Biochemist: The target is a DUF6879 domain-containing protein from Streptomyces, possibly just one domain of it, and the binder is a 63-residue minibinder.

Target: MEPWTRLIRRVTGEGKTVRRVRVVTEPHTPYIQWEHTTTALDEEAGEEIRWLPRHRLPESITFPVGGNDWWLYDDRLLAVGHFGPDGRVLGSELIEDPDTVAECVRLRDLLWSAAIPHPEYKP

Starting binder: LRKEDRVFIPPGMSREELKEIVKDIPVTDVDEIEDLDPPDGESRKILRELMEILLELPEENNQ

In silico complex, binder last:
């Protein structure tokens, strides 16, 4: 986490934006409780973090890249993790396909709008 | 990026190899969507390393 917050301070200090939606099941496990406790440090570094309880996901949501662990850069590049059913790393994927990127841009906007800003999220 | 629409990154690729793959991709903003319950720590290392590399790349100066 310290290397992460150092990176975030640098890039947001240069005027870049880093936003995160954390999709979680409520009630929180001890792991998620710990993540929630430490999120203030990430926000202090300049990361914008929102929480989305899984029961608030619209049922029509389709994740076009499969899975819930992806980054979207400048509305043009996706980085996606691929995991097996047992959590084993199968690999990662970089995607520039415009149709796939556009679908993820729309999904990002929907999820960001639906997610609860960290200061307002009282689990 | 090698000009293909999709590039697969196998497990075990080094950070230096990742830097070479993405060295010409200028980025300024990032959005992350993640499901935290329960993530595999090894599964996240590659994605976080890519994020570090992409956000650290110099601004494009020949485009």
């Amino acid at each position: 986490m310290e290397p992460w917050t150092r990176l975030i301070r640098r890039v947001t200090g240069e005027g870049k934006t880093v936003r995160r939606v954390r999709v979680v099941t409520e009630p929180h496990t001890p792991y998620i409780q710990w993540e929630h406790t430490t999120t203030a440090l990430d926000e202090e570094a300049g990361e914008e973090i929102r929480w989305l309880p899984r029961h608030r996901l619209p049922e029509s949501i389709t994740f076009p890249v499969g899975g819930n662990d992806w980054w979207l850069y400048d509305d043009r590049l996706l980085a996606v993790g691929h995991f097996g059913p047992d959590g084993r790393v199968l690999g990662s994927e970089l995607i520039e396909d415009p149709d796939t990127v556009a679908e993820c841009v729309r999904l990002r906007d929907l999820l960001w709008s639906a997610a609860i800003p960290h200061p307002e999220y009282k689990p | 990026l090698r000009k293909e629409d999709r590039v697969f990154i196998p497990p075990g690729m080094s950070r230096e190899e990742l830097k070479e793959i993405v060295k010409d991709i200028p980025v300024t903003d990032v959005d992350e969507i993640e499901d935290l319950d329960p993530p595999d720590g090894e599964s996240r290392k590659i994605l976080r390393e890519l994020m570090e590399i992409l956000l650290e790349l110099p601004e494009e100066n020949n485009q």

What does the site look like?

Structural biologist: It spans several target strands and neighboring helices. One binder strand pairs with target Ser92 and Leu94, and another runs between the target's Arg19–Val23 and Trp70–Leu72 stretches. A binder helix covers target Trp4, Leu7, Trp71 and Tyr73. All structures and binding outcomes here are computed, not measured.

Biochemist: The first candidate is Pro26→Ile, in a binder loop where proline's backbone hydrogen-bonds to target Arg76. How does it fare?

Structural biologist: It is predicted to bind far worse, with no reliable placement on the target. Proline's ring may hold this loop in shape.

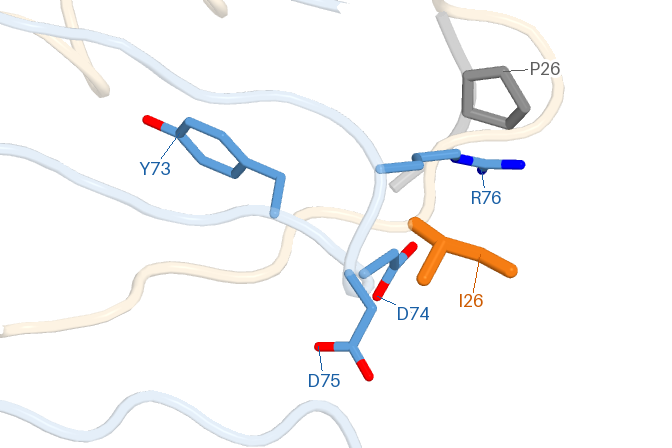
Pro26→Ile near target Tyr73 and Arg76, overlaid on the parent's pose, with the old side chain gray, the new one orange and target residues blue. Each close-up shows one of several predicted models, with close polar atoms joined by dashes; the description keeps to bonds found in a majority of the models.

Biochemist: What about Pro26→Tyr, at that same contact with target Arg76?

Structural biologist: Predicted affinity decreases sharply, and the pose is again uncertain. An aromatic ring apparently cannot replace proline's backbone constraint.

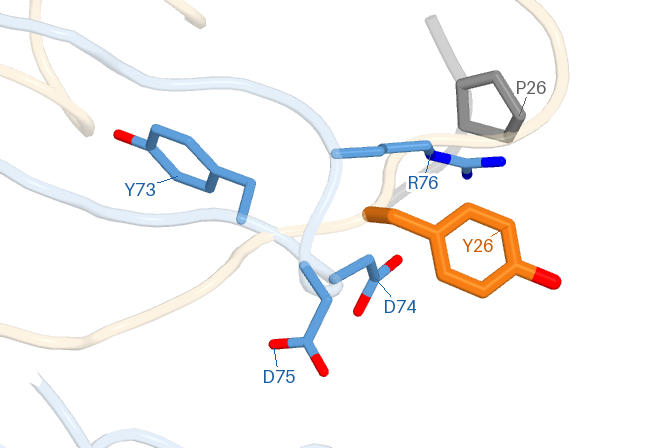
Pro26→Tyr near target Asp74 and Arg76, overlaid on the parent's pose.

Biochemist: In the binder helix, Leu55 rests against target Leu7 and Val11. What does Leu55→Tyr do?

Structural biologist: It is predicted to strengthen binding, and this candidate becomes the parent. Tyrosine keeps target Val11 and reaches Tyr73, so its larger ring probably fills the hydrophobic space between them better.

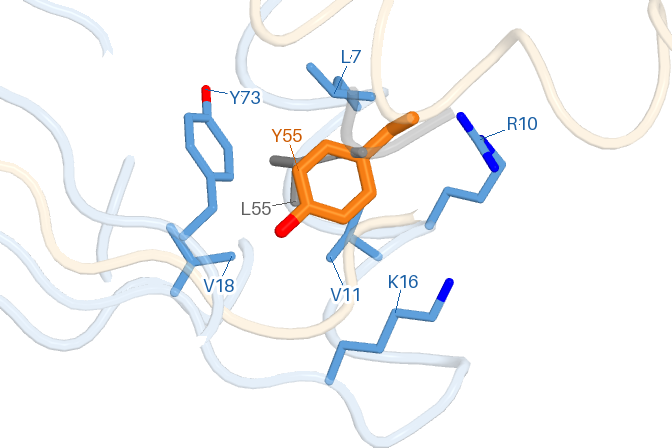
Leu55→Tyr among target Leu7, Val11 and Tyr73.

Biochemist: Binder Pro11, in a loop, touches target Leu90. And with Pro11→Val?

Structural biologist: The change is computed to be strongly unfavorable. Valine adds contact with target Val89 and a backbone hydrogen bond to Leu90, while binder Tyr55 loses target Tyr73. The local gains do not explain the result; lost loop rigidity might.

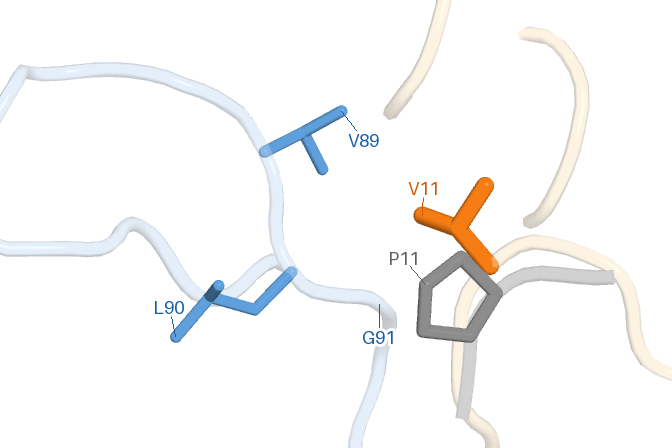
Pro11→Val beside target Val89, Leu90 and Gly91.

Biochemist: Next come Ile33→Ala, Gly41→Ser, Leu50→Thr and Met51→Leu together. Strand residue Ile33 contacts target Val21, Trp70 and Leu111. In the helix, Gly41 grazes target Tyr31, Leu50 grazes Ala79, Ser92 and Leu94, and Met51 meets Trp4, Leu7, Val18, Trp71 and Tyr73.

Structural biologist: This candidate is predicted to bind much worse. Ala33 retains only target Trp70, Leu51 only Trp4 and Trp71, and Ser41 and Thr50 remain marginal. Reduced hydrophobic burial is a plausible cause, though no single change can be blamed.

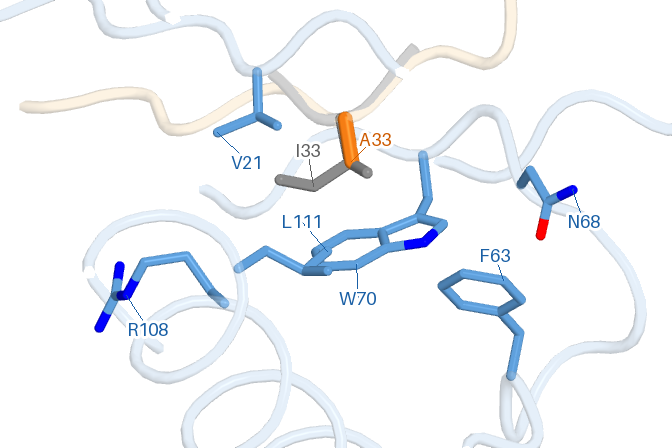
Ile33→Ala near target Val21, Trp70 and Leu111.

Biochemist: Back at the backbone bond to target Arg76, how does Pro26→Ser fare?

Structural biologist: It is predicted to weaken binding greatly. The binder shifts, and serine makes no lasting target contact. With branched, aromatic and small polar replacements all costly, proline's geometry seems to be what matters.

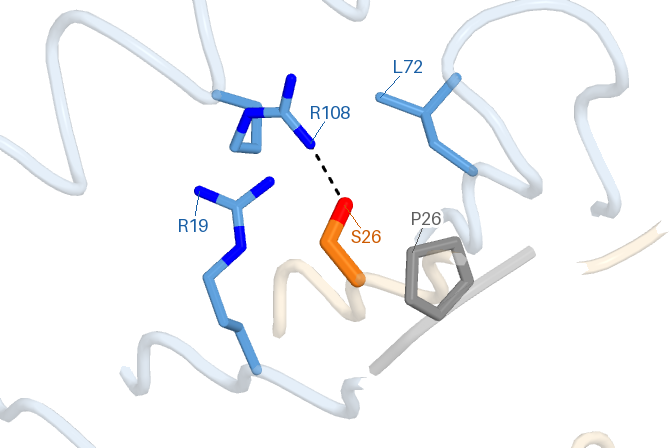
Pro26→Ser with target Arg19, Leu72 and Arg108, the parent overlaid on the new pose.

Biochemist: And Met51→Leu alone, where methionine touches target Trp4, Leu7, Val18, Trp71 and Tyr73?

Structural biologist: Predicted affinity decreases. Leucine keeps the aromatic partners but loses target Leu7 and Val18, and binder Tyr55 loses target Tyr73. Methionine's longer, flexible chain probably fits this pocket better.

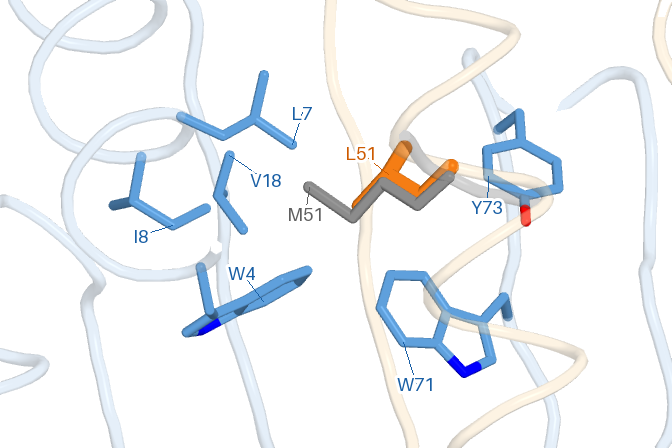
Met51→Leu among target Trp4, Leu7, Val18 and Trp71.

Biochemist: Glu42, in the binder helix, only brushes target Val89. What happens with Glu42→Val?

Structural biologist: The candidate is predicted to bind far worse and has no dependable pose. So faint a contact cannot explain that, though valine's low helix propensity may contribute.

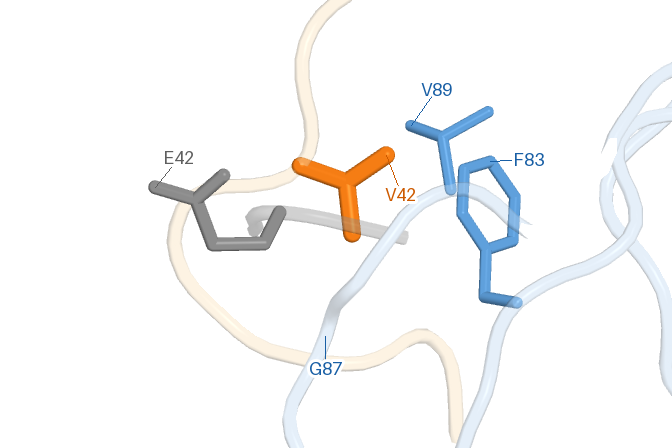
Glu42→Val near target Phe83, Gly87 and Val89.

Biochemist: Binder Pro39 lies in a loop against target Tyr31. What of Pro39→Asp?

Structural biologist: That is computed to be very unfavorable, leaving the binder's position unresolved. A charged carboxylate may be poorly suited to this aromatic neighborhood.

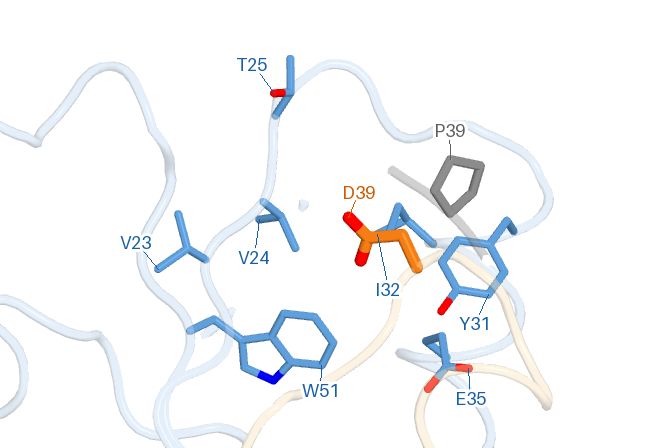
Pro39→Asp near target Tyr31, Ile32 and Glu35, overlaid on the parent's pose.

Biochemist: Now Val7→Asp, Ile9→Leu, Asp35→Ser and Pro38→Ile. Binder Val7 and Ile9 pair with the backbone of target Leu94 and Ser92, Asp35 forms a salt bridge with target Arg54, and Pro38 skims target Asn68.

Structural biologist: Predicted affinity decreases steeply, and no trustworthy pose emerges. Aspartate is a poor strand former and serine cannot make the salt bridge, but these possible causes are not separated.

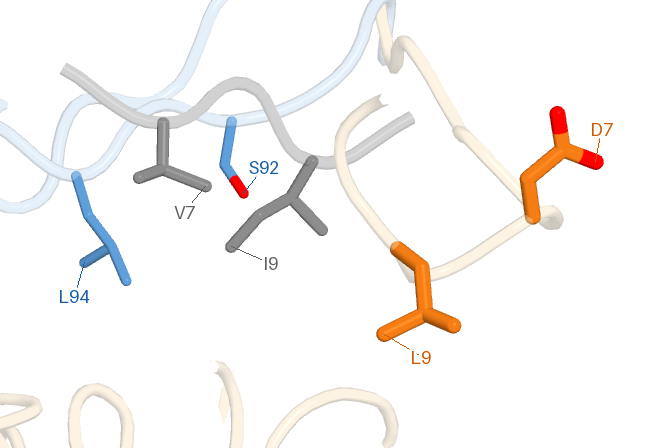
Val7→Asp and Ile9→Leu beside target Ser92 and Leu94, overlaid on the parent's pose.

Biochemist: Binder Arg48, in the helix, touches target Trp4 and sits near the like charge of target Arg20. Does Arg48→Lys matter?

Structural biologist: Predicted binding is about the same, so the parent stays. Lysine lies against target Trp4 and Trp71, suggesting that either long, basic side chain can serve.

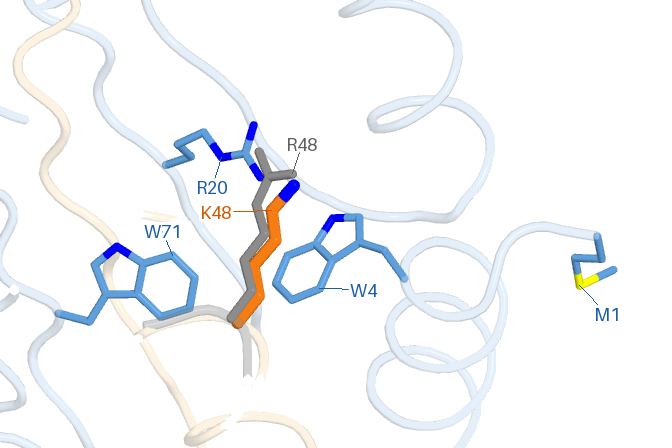
Arg48→Lys near target Trp4, Arg20 and Trp71.

Biochemist: Binder Val30 pairs with the backbone of target Thr17 and Arg19, with its side chain against Val18 and Tyr73. How about Val30→Arg?

Structural biologist: It is predicted to weaken binding severely, and the binder cannot be placed with confidence. A long, charged side chain probably does not fit this hydrophobic strand position.

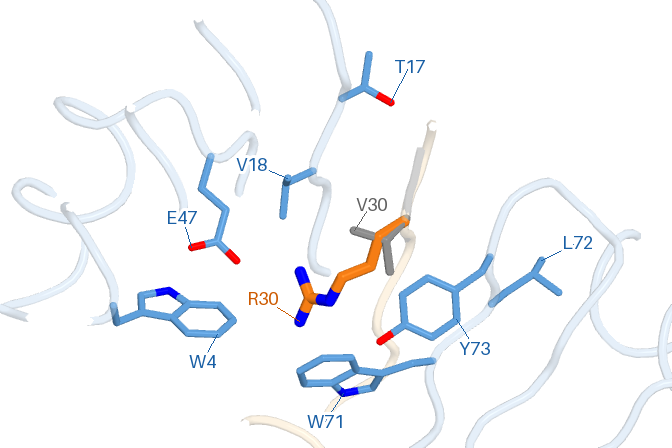
Val30→Arg among target Val18, Trp71 and Tyr73.

Biochemist: The binder's loop residue Asp40 has only glancing contact with target Tyr31 and Gly87. What does Asp40→Ser give?

Structural biologist: Predicted affinity is essentially unchanged, and the change is not kept. Serine touches target Phe83, but this position seems to contribute little with either residue.

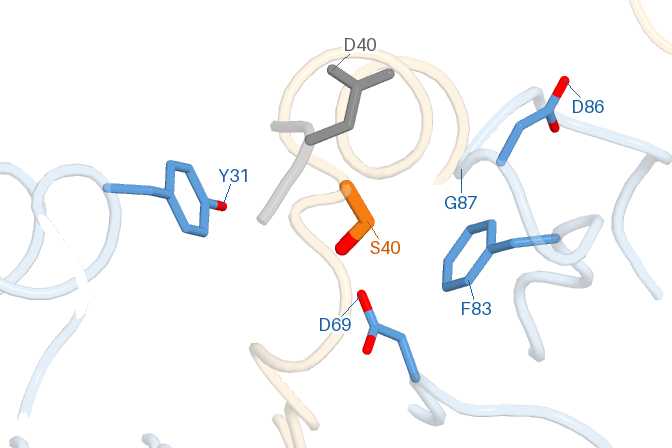
Asp40→Ser near target Tyr31, Phe83 and Gly87.

Biochemist: Consider Val7→Asp, Asp29→Asn, Leu36→Trp and Asp37→Glu. Binder Val7 pairs with target Leu94, and Asp29 hydrogen-bonds to target Thr17 and Asp74. Leu36 nestles among target Arg22, Val24, Ile32 and Glu35, while Asp37 bonds to target Thr25 and Arg54.

Structural biologist: The set is computed to be highly unfavorable. Asp7 and Asn29 keep their bonding partners, but the pose shifts. Trp36 moves to target Asn68 and Phe83, losing the backbone bond to Val23, and Glu37 moves to target Thr29, Tyr31 and Ile32. Tryptophan may be too bulky for leucine's pocket, although it is not tested alone.

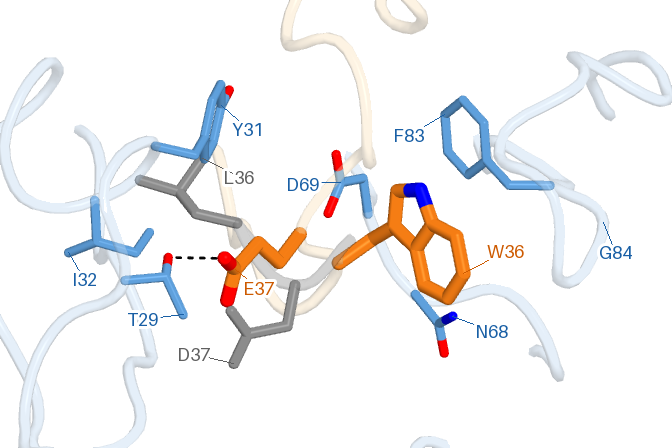
Leu36→Trp and Asp37→Glu near target Thr29, Tyr31, Asn68 and Phe83, the parent overlaid on the new pose.

Biochemist: Another candidate combines Glu4→Pro, Asp5→Leu, Glu32→Ile and Glu52→Ile. Binder Glu4 has no stable contact, and Asp5 bonds to the backbone of target Glu96, near Asp97. Glu32 touches target Trp4 and Trp71 and forms a salt bridge with Arg20, but sits close to Glu47. Glu52 touches target Leu7.

Structural biologist: It is predicted to bind better and becomes the parent. Pro4 meets target Glu96, Asp97 and Pro98, and Leu5 lies against Glu96. Binder Ile32 keeps the strand pairing and contacts target Arg20 and Trp71, while Ile52 stays on Leu7. Removing acids near target acids and aromatic rings may outweigh the lost salt bridge, but the credit belongs to the group.

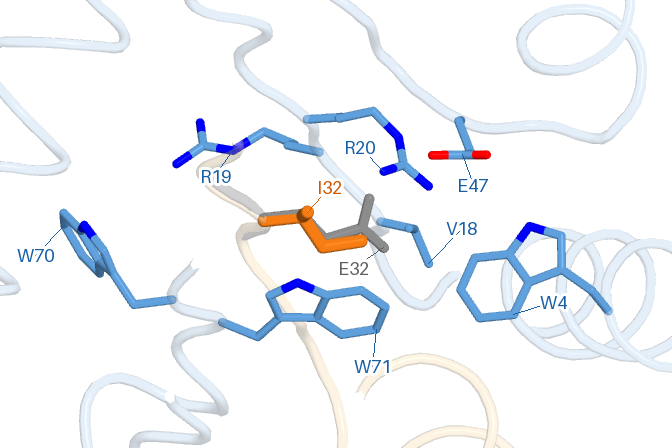
Glu32→Ile among target Trp4, Arg20, Glu47 and Trp71.

Biochemist: In the helix, take Ile46→Val, Leu47→Ile, Leu54→Val and Tyr55→Asp. Ile46 brushes target Val89 and Ser92, Leu47 contacts Trp71 and Ala79, Leu54 meets Tyr73, and Tyr55 covers Leu7, Val11 and Tyr73.

Structural biologist: Together they are predicted to weaken binding markedly. Both valines lose touch with the target, Ile47 retains only Trp71, and Asp55 trades hydrophobic contacts for a salt bridge to target Arg10. The helix probably buries too little nonpolar surface, with each change's share unknown.

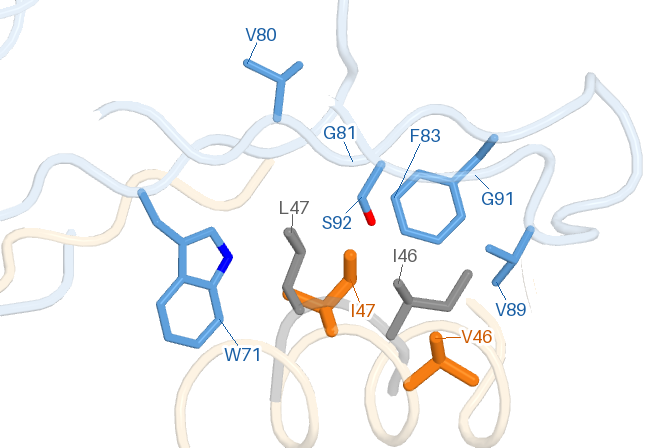
Leu47→Ile and Ile46→Val near target Trp71, Phe83 and Val89.

Biochemist: What about Pro39→Ile, where binder proline leans on target Tyr31?

Structural biologist: Predicted binding hardly moves, and the parent stands. Isoleucine contacts target Asn68 and Phe83 instead. Given the aspartate result, this position seems to need nonpolar character more than proline itself.

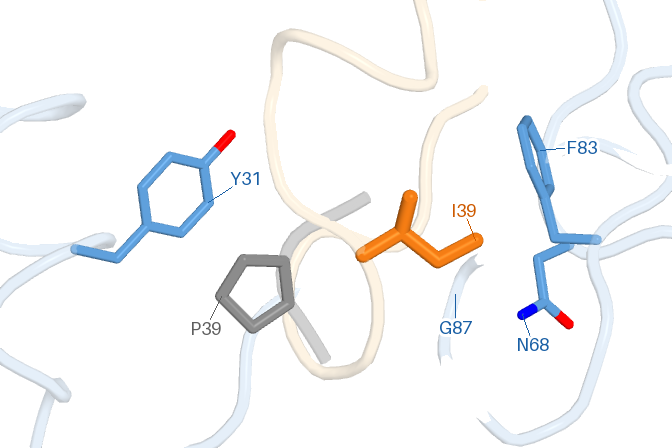
Pro39→Ile near target Tyr31, Asn68 and Phe83.

Biochemist: How does Met51→Leu fare in the current parent, where methionine still contacts target Trp4, Leu7, Val18, Trp71 and Tyr73?

Structural biologist: It is again predicted to bind worse. Target Leu7 and Val18 slip out of reach, and binder Tyr55 loses target Tyr73. The repeat supports the idea that methionine's reach matters.

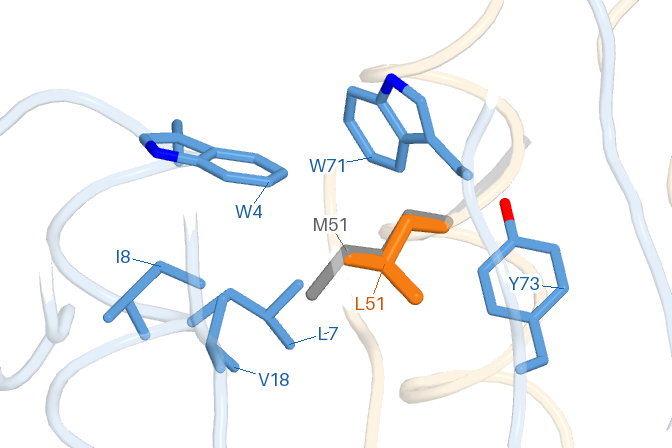
Met51→Leu among target Leu7, Val18, Trp71 and Tyr73.

Biochemist: Binder Pro58, late in the helix, has no consistent target contact. What does Pro58→Leu do?

Structural biologist: Predicted affinity increases, and the change is kept. Leucine contacts target Tyr73 and Leu77. It probably extends the hydrophobic face, and its backbone amide may also steady the helix.

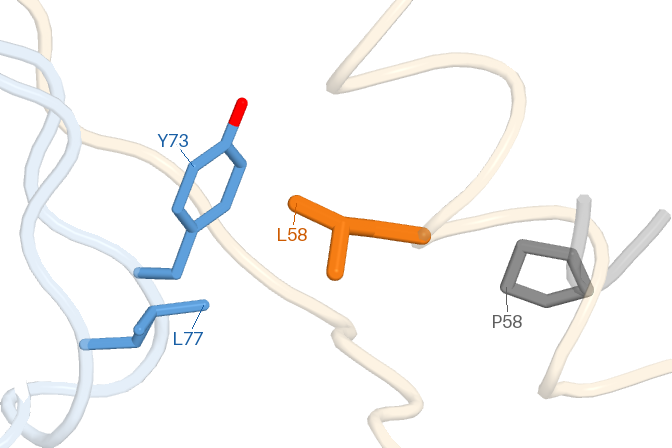
Pro58→Leu beside target Tyr73 and Leu77, the parent overlaid on the new pose.

Biochemist: Which design is best overall?

Structural biologist: That one, carrying Glu4→Pro, Asp5→Leu, Glu32→Ile, Glu52→Ile, Leu55→Tyr and Pro58→Leu. It is predicted to bind far better than the start, with a confidently modelled interface. Its helix sits somewhat differently: binder Tyr55 now contacts target Trp4, Leu7, Val18, Trp71 and Tyr73, while Met51 meets target Trp71, Ala79, Val80 and Ser92.

Final binder: LRKPLRVFIPPGMSREELKEIVKDIPVTDVDIIEDLDPPDGESRKILRELMIILYELLEENNQ

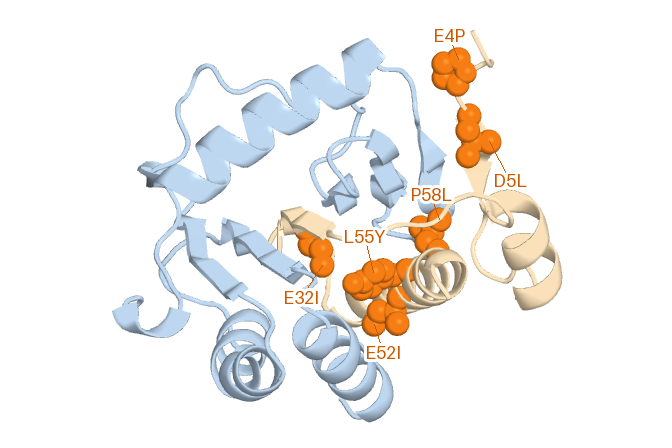
The whole final complex, with the target pale blue, the binder pale orange and side chains that differ from the start as orange spheres.

Biochemist: So what does this target want from a binder?

Structural biologist: The predictions favor paired strands beside a hydrophobic helix face. Binder residues 7 and 9 pair with the target's edge strand, and residues 30 to 34 run between target strands, with compact, nonpolar Val30, Ile32 and Ile33. Binder Asp31, Glu34, Asp35 and Asp37 meet target arginines, though none is tested alone. On the helix, the preference is for flexible methionine at 51, tyrosine at 55 and leucine at 58. The loops favor proline at 11 and 26 and a nonpolar residue at 39, while 40 and 48 tolerate the modest swaps tried.

The predictions argue against arginine at binder position 30, aspartate at 39, valine at 42 and leucine at 51. Less certainly, because the evidence comes from grouped changes, they discourage acids at 5, 7 and 32, a bulky ring at 36, and shrinking the hydrophobic side chains on the strand and helix.